Mutational analysis of a minibinder against a discoidin domain-containing protein

The target was a discoidin domain-containing protein from Streptomycetaceae.

Target sequence: MAQGRPATASGTSQTYGPGNAVDGDANSYWESTNNAFPQWIQVDLGCSRSLSKAVLKLPPATAWAARTQTLTVQGSTDGTTFTTLVNSAGYTFDPATGNTATINLPATPTRYLRLNVTGNTGWPAAQLSEFQVFGA

Starting binder sequence: EEEEEEEEEEEELEALKEIITALQNSVQAMRDAAWKMDLYLEKLEKASPSNKKLIKLLKAFVERMFKNLEEFQQALQNIKQEVKRELEELRQ

Here is the predicted structure of the unmutated complex.
Amino acid sequence: MAQGRPATASGTSQTYGPGNAVDGDANSYWESTNNAFPQWIQVDLGCSRSLSKAVLKLPPATAWAARTQTLTVQGSTDGTTFTTLVNSAGYTFDPATGNTATINLPATPTRYLRLNVTGNTGWPAAQLSEFQVFGA
Amino acid sequence: EEEEEEEEEEEELEALKEIITALQNSVQAMRDAAWKMDLYLEKLEKASPSNKKLIKLLKAFVERMFKNLEEFQQALQNIKQEVKRELEELRQ
């Protein structure tokens, strides 16, 4: 649902823009403005949809050592008023399991899906190479 | 005198913050280079079977460098947070 959709973010480090999270290339990644948590990324799904899960990835290479990003999942139907869909939790990205984290989502109708990141144990910024979204 | 000592300490702490930020910028630039090189070496490994062993050795070094640079960045961030706590304490 998210691949190829418009993605925006609170900030970008160098050339690591939010489009890298929706381009289908697990080796390209978005990196937020460094040392400036909280940071967010969001995708406009085009219309309000019932969702089931999000799958988040970082590059699968072993160089990307295991790290935990702490984040809240937020949703909106109008792009301005966001509600919490999943409370703040730590999500571990580990190359041993493909640097992939899965988040179950409530069936709440959602057009704009936002990740609000407050921490990362591996780098002082939010990082995301794929932001996949699945319908109910 | 006590006031002058506190102003001097505050200026020193602010200077340390700036030094740490400059180091963090350098670490970030080196990390970017290491990742780009790792991707390039992976492509080269697939295209060059006769040099595969040498390319794997260099790739392992670059991946270790990437990991070390991430560790350095976290260490610098921790030191920066200590400086921020000292400034906060001084300004209260």
């Amino acid at each position: 649902m998210a691949q190829g959709r418009p993605a925006t973010a609170s900030g970008t480090s160098q050339t690591y823009g939010p489009g890298n999270a929706v381009d289908g290339d697990a080796n390209s990644y978005w990196e937020s403005t460094n040392n400036a948590f909280p940071q967010w990324i969001q995708v406009d799904l085009g219309c309000s949809r019932s969702l089931s899960k999000a799958v988040l990835k970082l590059p699968p290479a072993t160089a990307w050592a295991a790290r935990t990003q702490t984040l809240t999942v937020q949703g909106s139907t109008d792009g301005t008023t966001f509600t919490t869909l999943v409370n703040s939790a730590g999500y571990t990205f580990d190359p041993a399991t493909g640097n992939t984290a899965t988040i179950n989502l409530p069936a709440t109708p959602t057009r704009y899906l936002r990740l609000n990141v407050t921490g990362n144990t591996g780098w002082p910024a939010a990082q995301l190479s794929e932001f996949q979204v699945f319908g109910a | 005198e006590e006031e002058e000592e506190e102003e001097e300490e505050e200026e020193e702490l602010e200077a340390l913050k700036e030094i740490i930020t400059a180091l963090q910028n350098s670490v970030q630039a080196m990390r970017d280079a290491a990742w780009k090189m790792d991707l390039y070496l992976e492509k080269l490994e697939k295209a060059s079977p006769s040099n595969k062993k040498l390319i794997k050795l260099l790739k392992a070094f670059v991946e270790r460098m990437f990991k070390n640079l991430e560790e350095f960045q976290q260490a610098l961030q921790n030191i920066k947070q200590e400086v921020k706590r000292e400034l906060e304490e001084l300004r209260q």

All structures and statements about binding come from computational prediction, and none was tested by experiment.

Step 1. The starting binder, the first template, received E63K and F66M in helix 2. E63 had rested against target A63, and F66 against target A63 and W64. The pair was predicted to impair binding severely. No reliable bound arrangement emerged, so loss of aromatic packing on target W64 was only one possible cause.

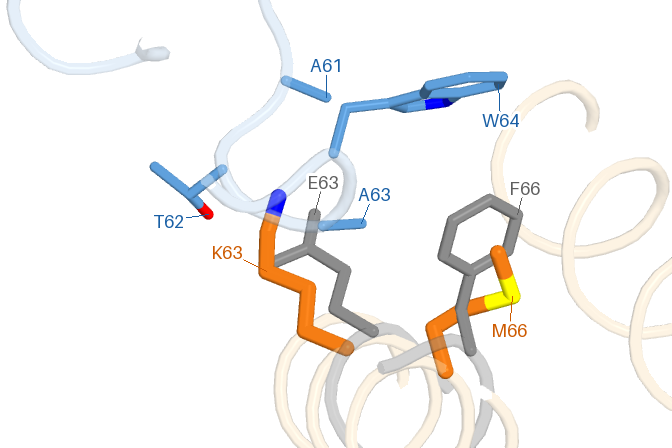
E63K and F66M overlaid on the template's pose near target A63 and W64, with old side chains gray, new ones orange and target residues blue. Dashes in these pictures mark polar contacts in a single prediction; only those that persist from model to model count as bonds in the text.

Step 2. R31K in helix 1 was combined with Q74H in helix 2. R31 had formed a salt bridge with target E31 and lain against W123, while Q74 had only grazed target residues T121 to P124. The variant was expected to be a much weaker binder and could not be placed with confidence. Lysine keeps the charge but lacks arginine's flat guanidinium group, which may have mattered beside a tryptophan.

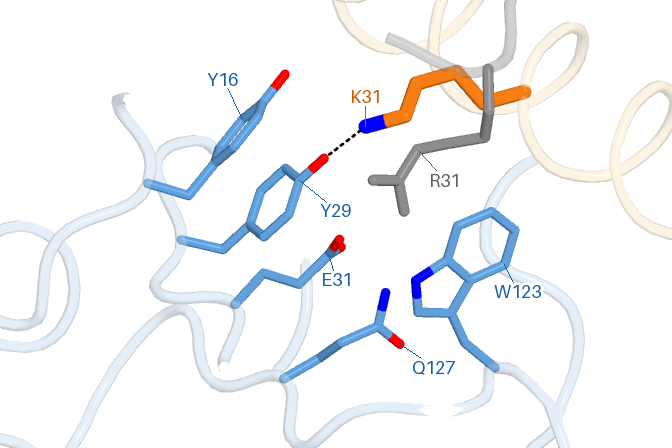
R31K with target Y29, E31 and W123.

Step 3. Q24L and Q74S replaced two peripheral glutamines, Q24 of helix 1 brushing target N35 and Q74 skirting the target's W123 loop. The modelled interaction became far weaker, with no dependable pose. The slight original contacts did not explain so large an effect.

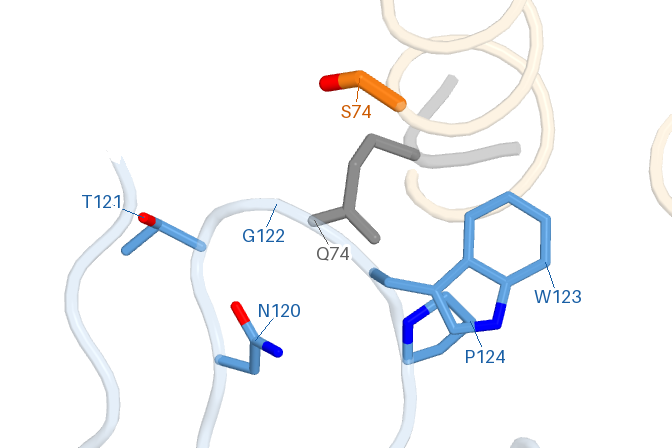
Q74S overlaid on the template's pose beside target residues N120 to P124.

Step 4. N51Y altered a binder loop residue that had no lasting contact with the target. Predicted binding was essentially unchanged, and the template was kept. The tyrosine also made no steady contact, presumably lying too far away to contribute.

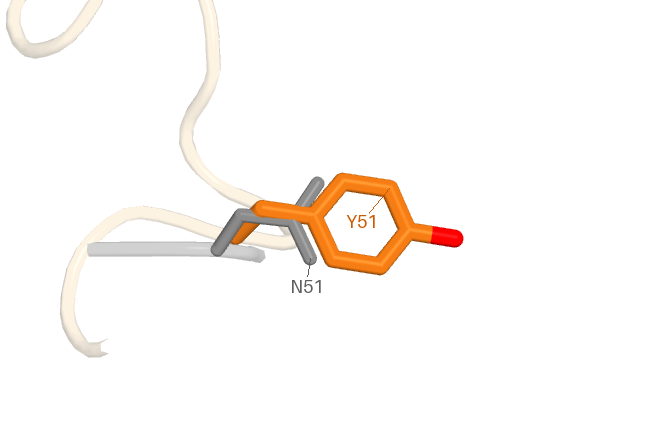
N51Y, with no target residue near enough to be shown.

Step 5. Q24F was paired with R31K, changing the light contact with target N35 and the arginine that engaged target E31 and W123. A large loss of binding was predicted, and the binder's placement became uncertain. R31K was shared with step 2, which cast suspicion on it, although it was never tested alone.

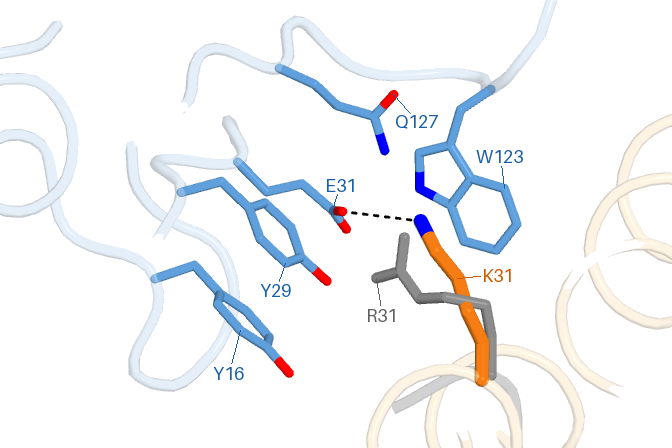
R31K among target Y16, E31 and W123.

Step 6. Q24H and L39V were introduced in helix 1, where Q24 had lain near target N35 and L39 against target N27. This variant was expected to bind much more weakly. No trustworthy pose was obtained; the shorter valine may have failed to reach N27, but the histidine could equally have been responsible.

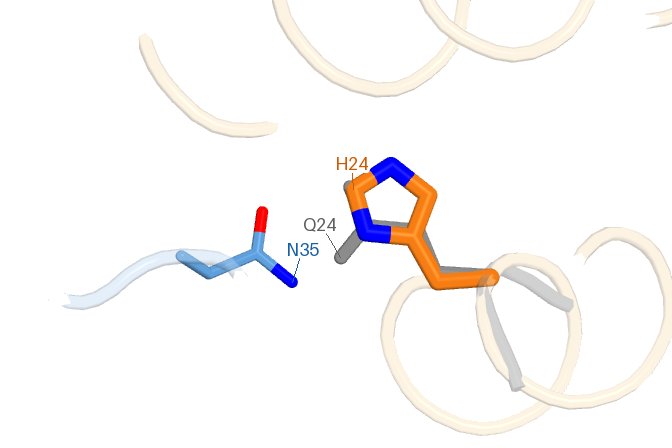
Q24H overlaid on the template's pose next to target N35.

Step 7. F66Y and L69H changed two hydrophobic residues of helix 2. F66 had contacted target A63 and W64, and L69 had just reached target W123. The mutations were predicted to impair binding greatly, leaving no well-defined complex. Both added polar groups, which may have been costly to bury.

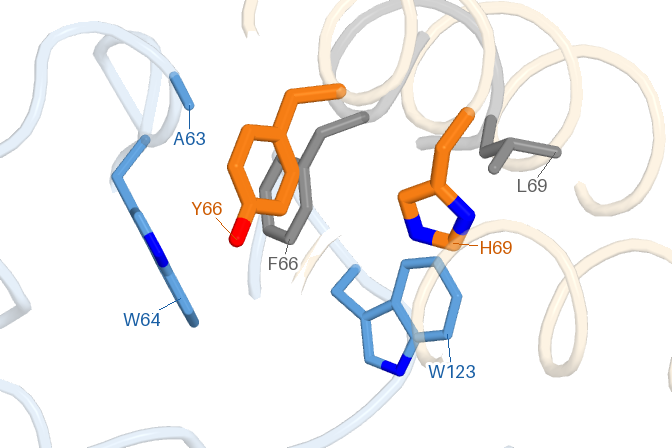
F66Y and L69H overlaid on the template's pose with target A63, W64 and W123.

Step 8. R31Y and D32S removed adjacent charges from helix 1. R31 had paired with target E31, and D32 had hydrogen-bonded to target Q14 and Y16. The modelled interaction weakened. The binder adopted a different pose, with Y31 against target G122, W123 and P124 and S32 marginally touching target A65. The original polar pair had probably helped to orient the helix.

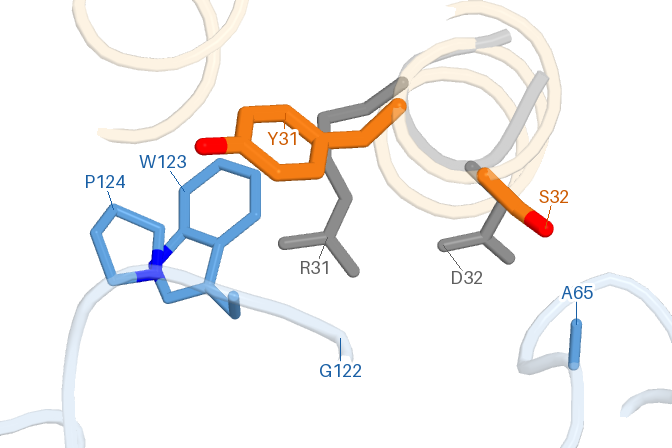
R31Y and D32S near target A65 and W123, with the template overlaid on the variant's pose.

Step 9. K17L in helix 1 accompanied Q73M in helix 2. K17 had made no persistent target contact, whereas Q73 had leaned on target W123 and P124. The pair was predicted to improve binding, and the variant became the template. L17 stayed off the interface, M73 kept the same partners, and binder Q28 and R31 gained hydrogen bonds to target N34 and Y29, respectively. Methionine plausibly suited the tryptophan and proline rings better than an amide did, though neither mutation was isolated.

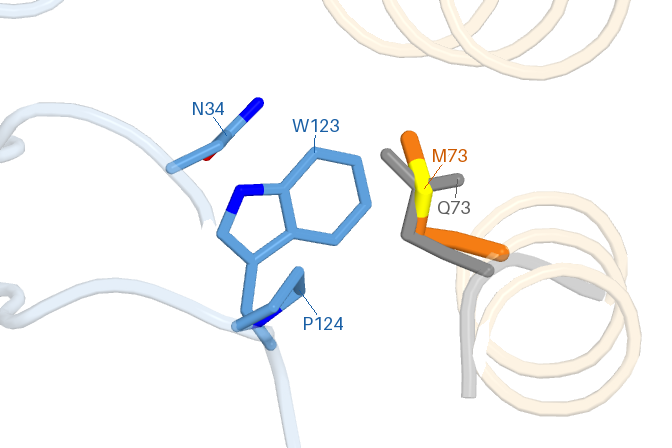
Q73M with target N34, W123 and P124.

Step 10. D32R and L39I were made in helix 1. In the template, D32 had hydrogen-bonded to target Y16, and L39 had touched target N27. A weaker binder was predicted. R32 lay against Y16, hydrogen-bonded to target S13 and formed a salt bridge with target E31, while I39 still met N27. The new bonds apparently did not compensate for losing the bond to Y16 or for placing a second positive charge beside binder R31.

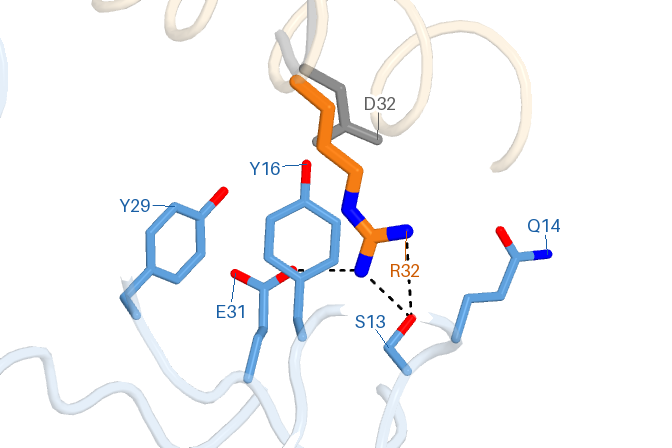
D32R with target S13, Y16 and E31.

Step 11. E63A shortened a helix 2 residue that had rested on target A63. The modelled interaction stayed about as strong, and the mutation was not retained. The alanine preserved that contact and binder K67 gained one with target A65, suggesting that the carboxylate was dispensable.

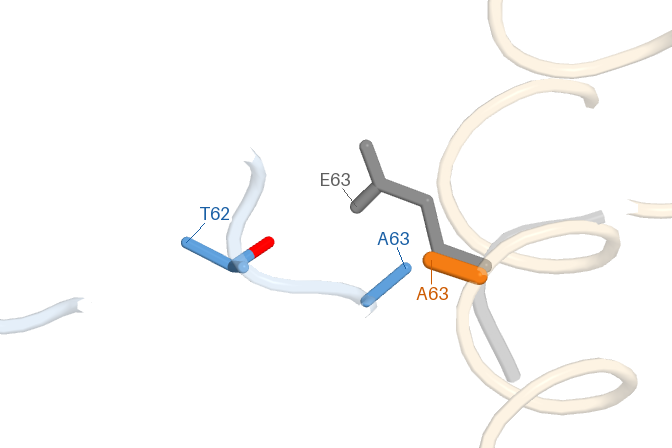
E63A beside target T62 and A63.

Step 12. Q77G removed a helix 2 side chain at a position that had hydrogen-bonded to target N35. The variant was expected to be a stronger binder and was adopted as the template. G77 bonded to N35 through its backbone, binder Q24 also gained a bond to N35, and binder Q74 reached target W123 and the N120 backbone. Although glycine usually destabilizes helices, removing the long side chain may have let this one settle against the target loops.

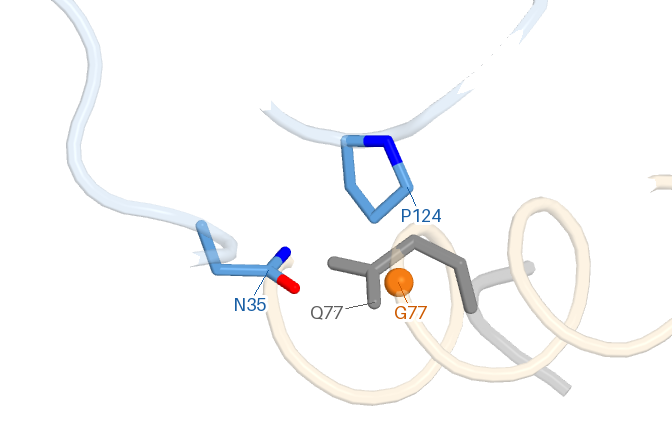
Q77G with target N35 and P124.

Step 13. G77T replaced the glycine whose backbone had bonded to target N35. This was predicted to impair binding. T77 only skimmed target N35 and P124, and the contacts gained by binder Q24 and Q74 in step 12 disappeared. A side chain branched so near the backbone probably hindered the fit.

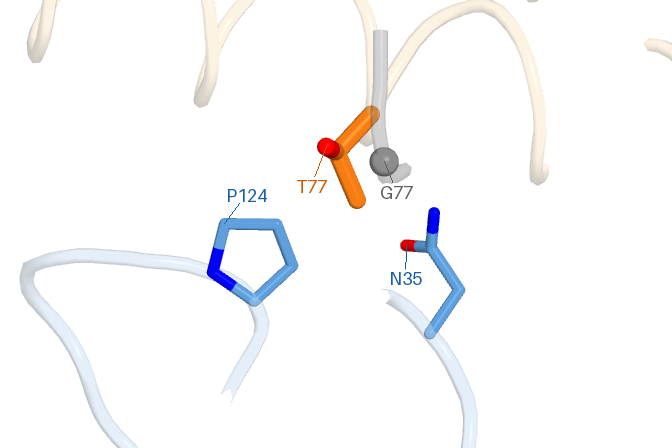
G77T with target N35 and P124.

Step 14. Q74K changed a residue that had hydrogen-bonded to the target backbone at N120 and T121 and contacted G122 and W123. Little change in binding was predicted, so the template stood. K74 retained only the G122 contact, and binder R31 lost its bond to target Y29. These hydrogen bonds therefore seemed to contribute little.

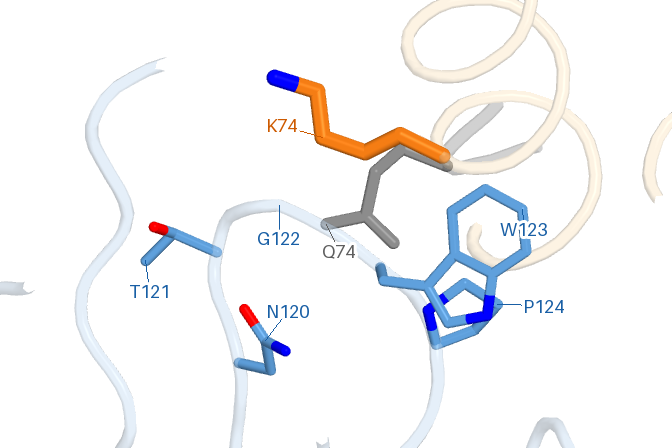
Q74K alongside target residues N120 to P124.

Step 15. F66A and E70Y were combined in helix 2. F66 had covered target A63 and W64, while E70 had formed a salt bridge with target R67 and touched W123. The modelled interaction became much weaker. A66 had no stable contact, and Y70 lay on target G122, W123 and P124. Binder D38 and M73 gained contacts, but Q28 lost target W123, and both the W35 hydrogen bond and the L39 contact with target N27 vanished. Removing one ring and adding another may have shifted the helices.

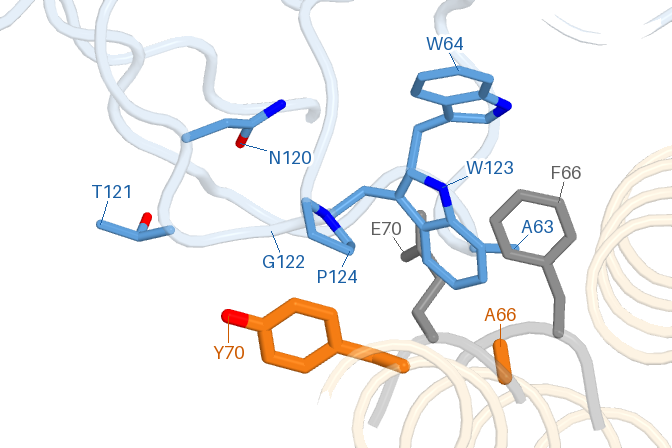
F66A and E70Y with target A63, W64, W123 and P124.

Step 16. Q74M and K80Y were introduced in helix 2, where Q74 had bonded to the target backbone at N120 and T121 and K80 had lain against target N35. Binding was predicted to improve, and both mutations entered the template. M74 extended along target residues T121 to P124, and Y80 rested on N35. Binder E63 and M73 gained contacts with target T62 and N34, respectively; binder G77 and K84 lost their bonds to N35, while Q81 switched to its backbone. Broader nonpolar packing by either new residue may have outweighed the lost bonds.

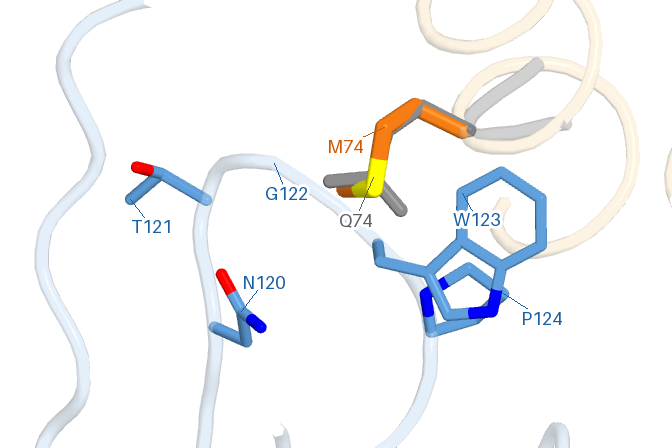
Q74M alongside target residues N120 to P124.

Step 17. K67R was tested with G77N in helix 2. K67 had bonded to the backbone of target T62 and touched A63, and G77 now only grazed target N35 and P124. The variant was expected to bind comparably and was not carried forward. The arginine kept the T62 bond and contacted target A65, N77 met target P124, and binder E63 lost its packing against T62. Small gains and losses may have cancelled, and glycine did not appear essential in this setting.

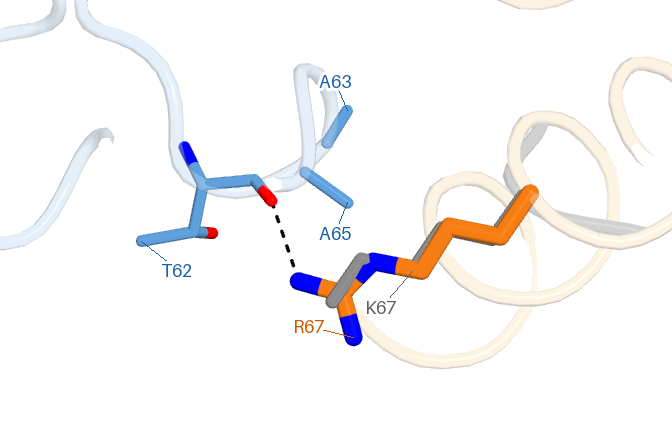
K67R with target T62, A63 and A65.

Step 18. E63A and K67R together replaced two residues that had each hydrogen-bonded to target T62 and touched target A63. Predicted binding held level, leaving the template in place. Both new residues contacted target A63, and the arginine also reached A65 and kept the T62 backbone bond. This edge of the interface appeared tolerant.

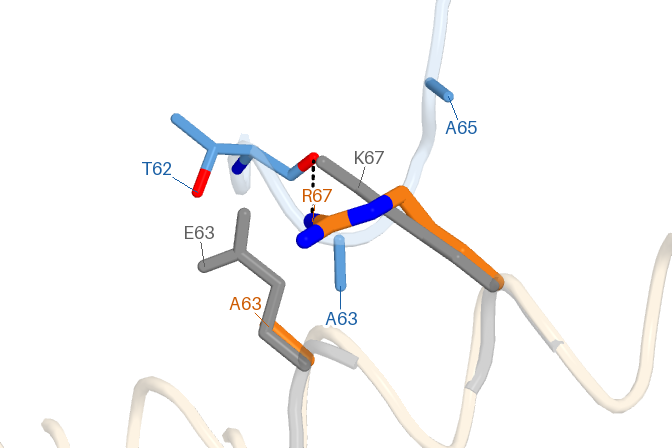
E63A and K67R with target T62, A63 and A65.

Step 19. E70T and Y80N changed the glutamate that engaged target R67 and W123 and the tyrosine on target N35. The modelled interaction was neither clearly stronger nor weaker, and the template was retained. T70 still touched W123 without the salt bridge, and N80 still touched N35. Binder N25 and Q28 gained contacts with target Q14 and Y16, respectively, D32 moved its hydrogen bond from target Y16 to Y29, and E63 lost target T62. The salt bridge was apparently dispensable, or was offset by these adjustments.

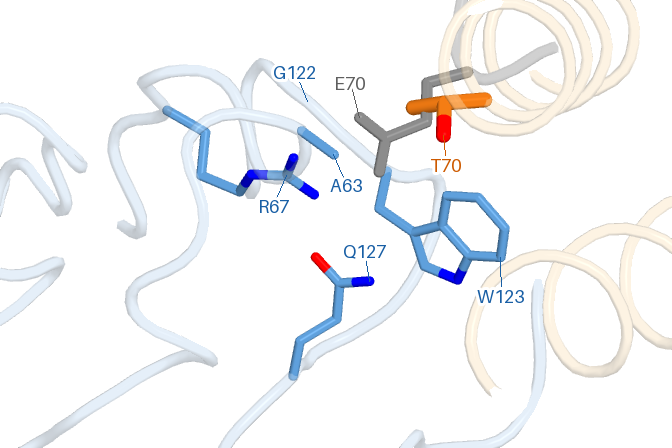
E70T with target R67 and W123.

The best design was the template from step 16, carrying K17L, Q73M, Q74M, Q77G and K80Y. It was expected to be a far stronger binder than the starting design, and its interface was modelled with confidence.

Final binder sequence: EEEEEEEEEEEELEALLEIITALQNSVQAMRDAAWKMDLYLEKLEKASPSNKKLIKLLKAFVERMFKNLEEFMMALGNIYQEVKRELEELRQ

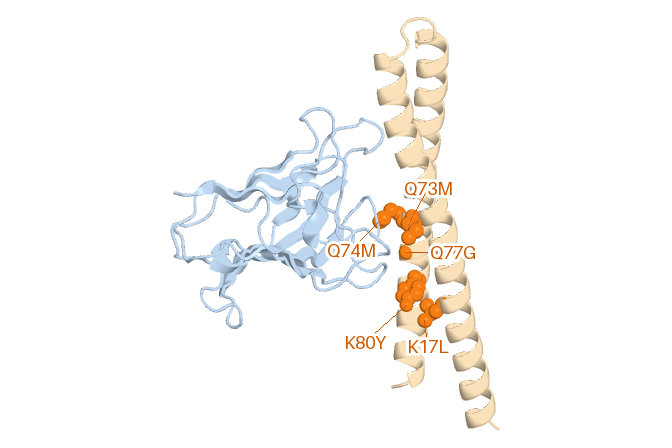
The final complex, with the target pale blue, the binder pale orange and side chains that differ from the start as orange spheres.

Overall, the predictions favored two helices lying across the target's loops. On helix 1, they retained polar Q24, Q28 and D32 for hydrogen bonds, R31 for the salt bridge to target E31, and L39 against target N27. Binder W35, never mutated, contacted target N27, P59, A61 and W64. On helix 2, they favored aromatic F66 against target A63 and W64, methionines at 73 and 74 over target W123 and P124, and glycine at 77, with asparagine tolerated there later. Of the retained mutations, only Q77G was tested alone. Binder positions 63, 67, 70 and 80 accepted alanine, arginine, threonine and asparagine, respectively. The predictions disfavored threonine at 77 and every variant that altered binder Q24, R31, D32, L39, F66 or L69, although those six positions were changed only in double mutants.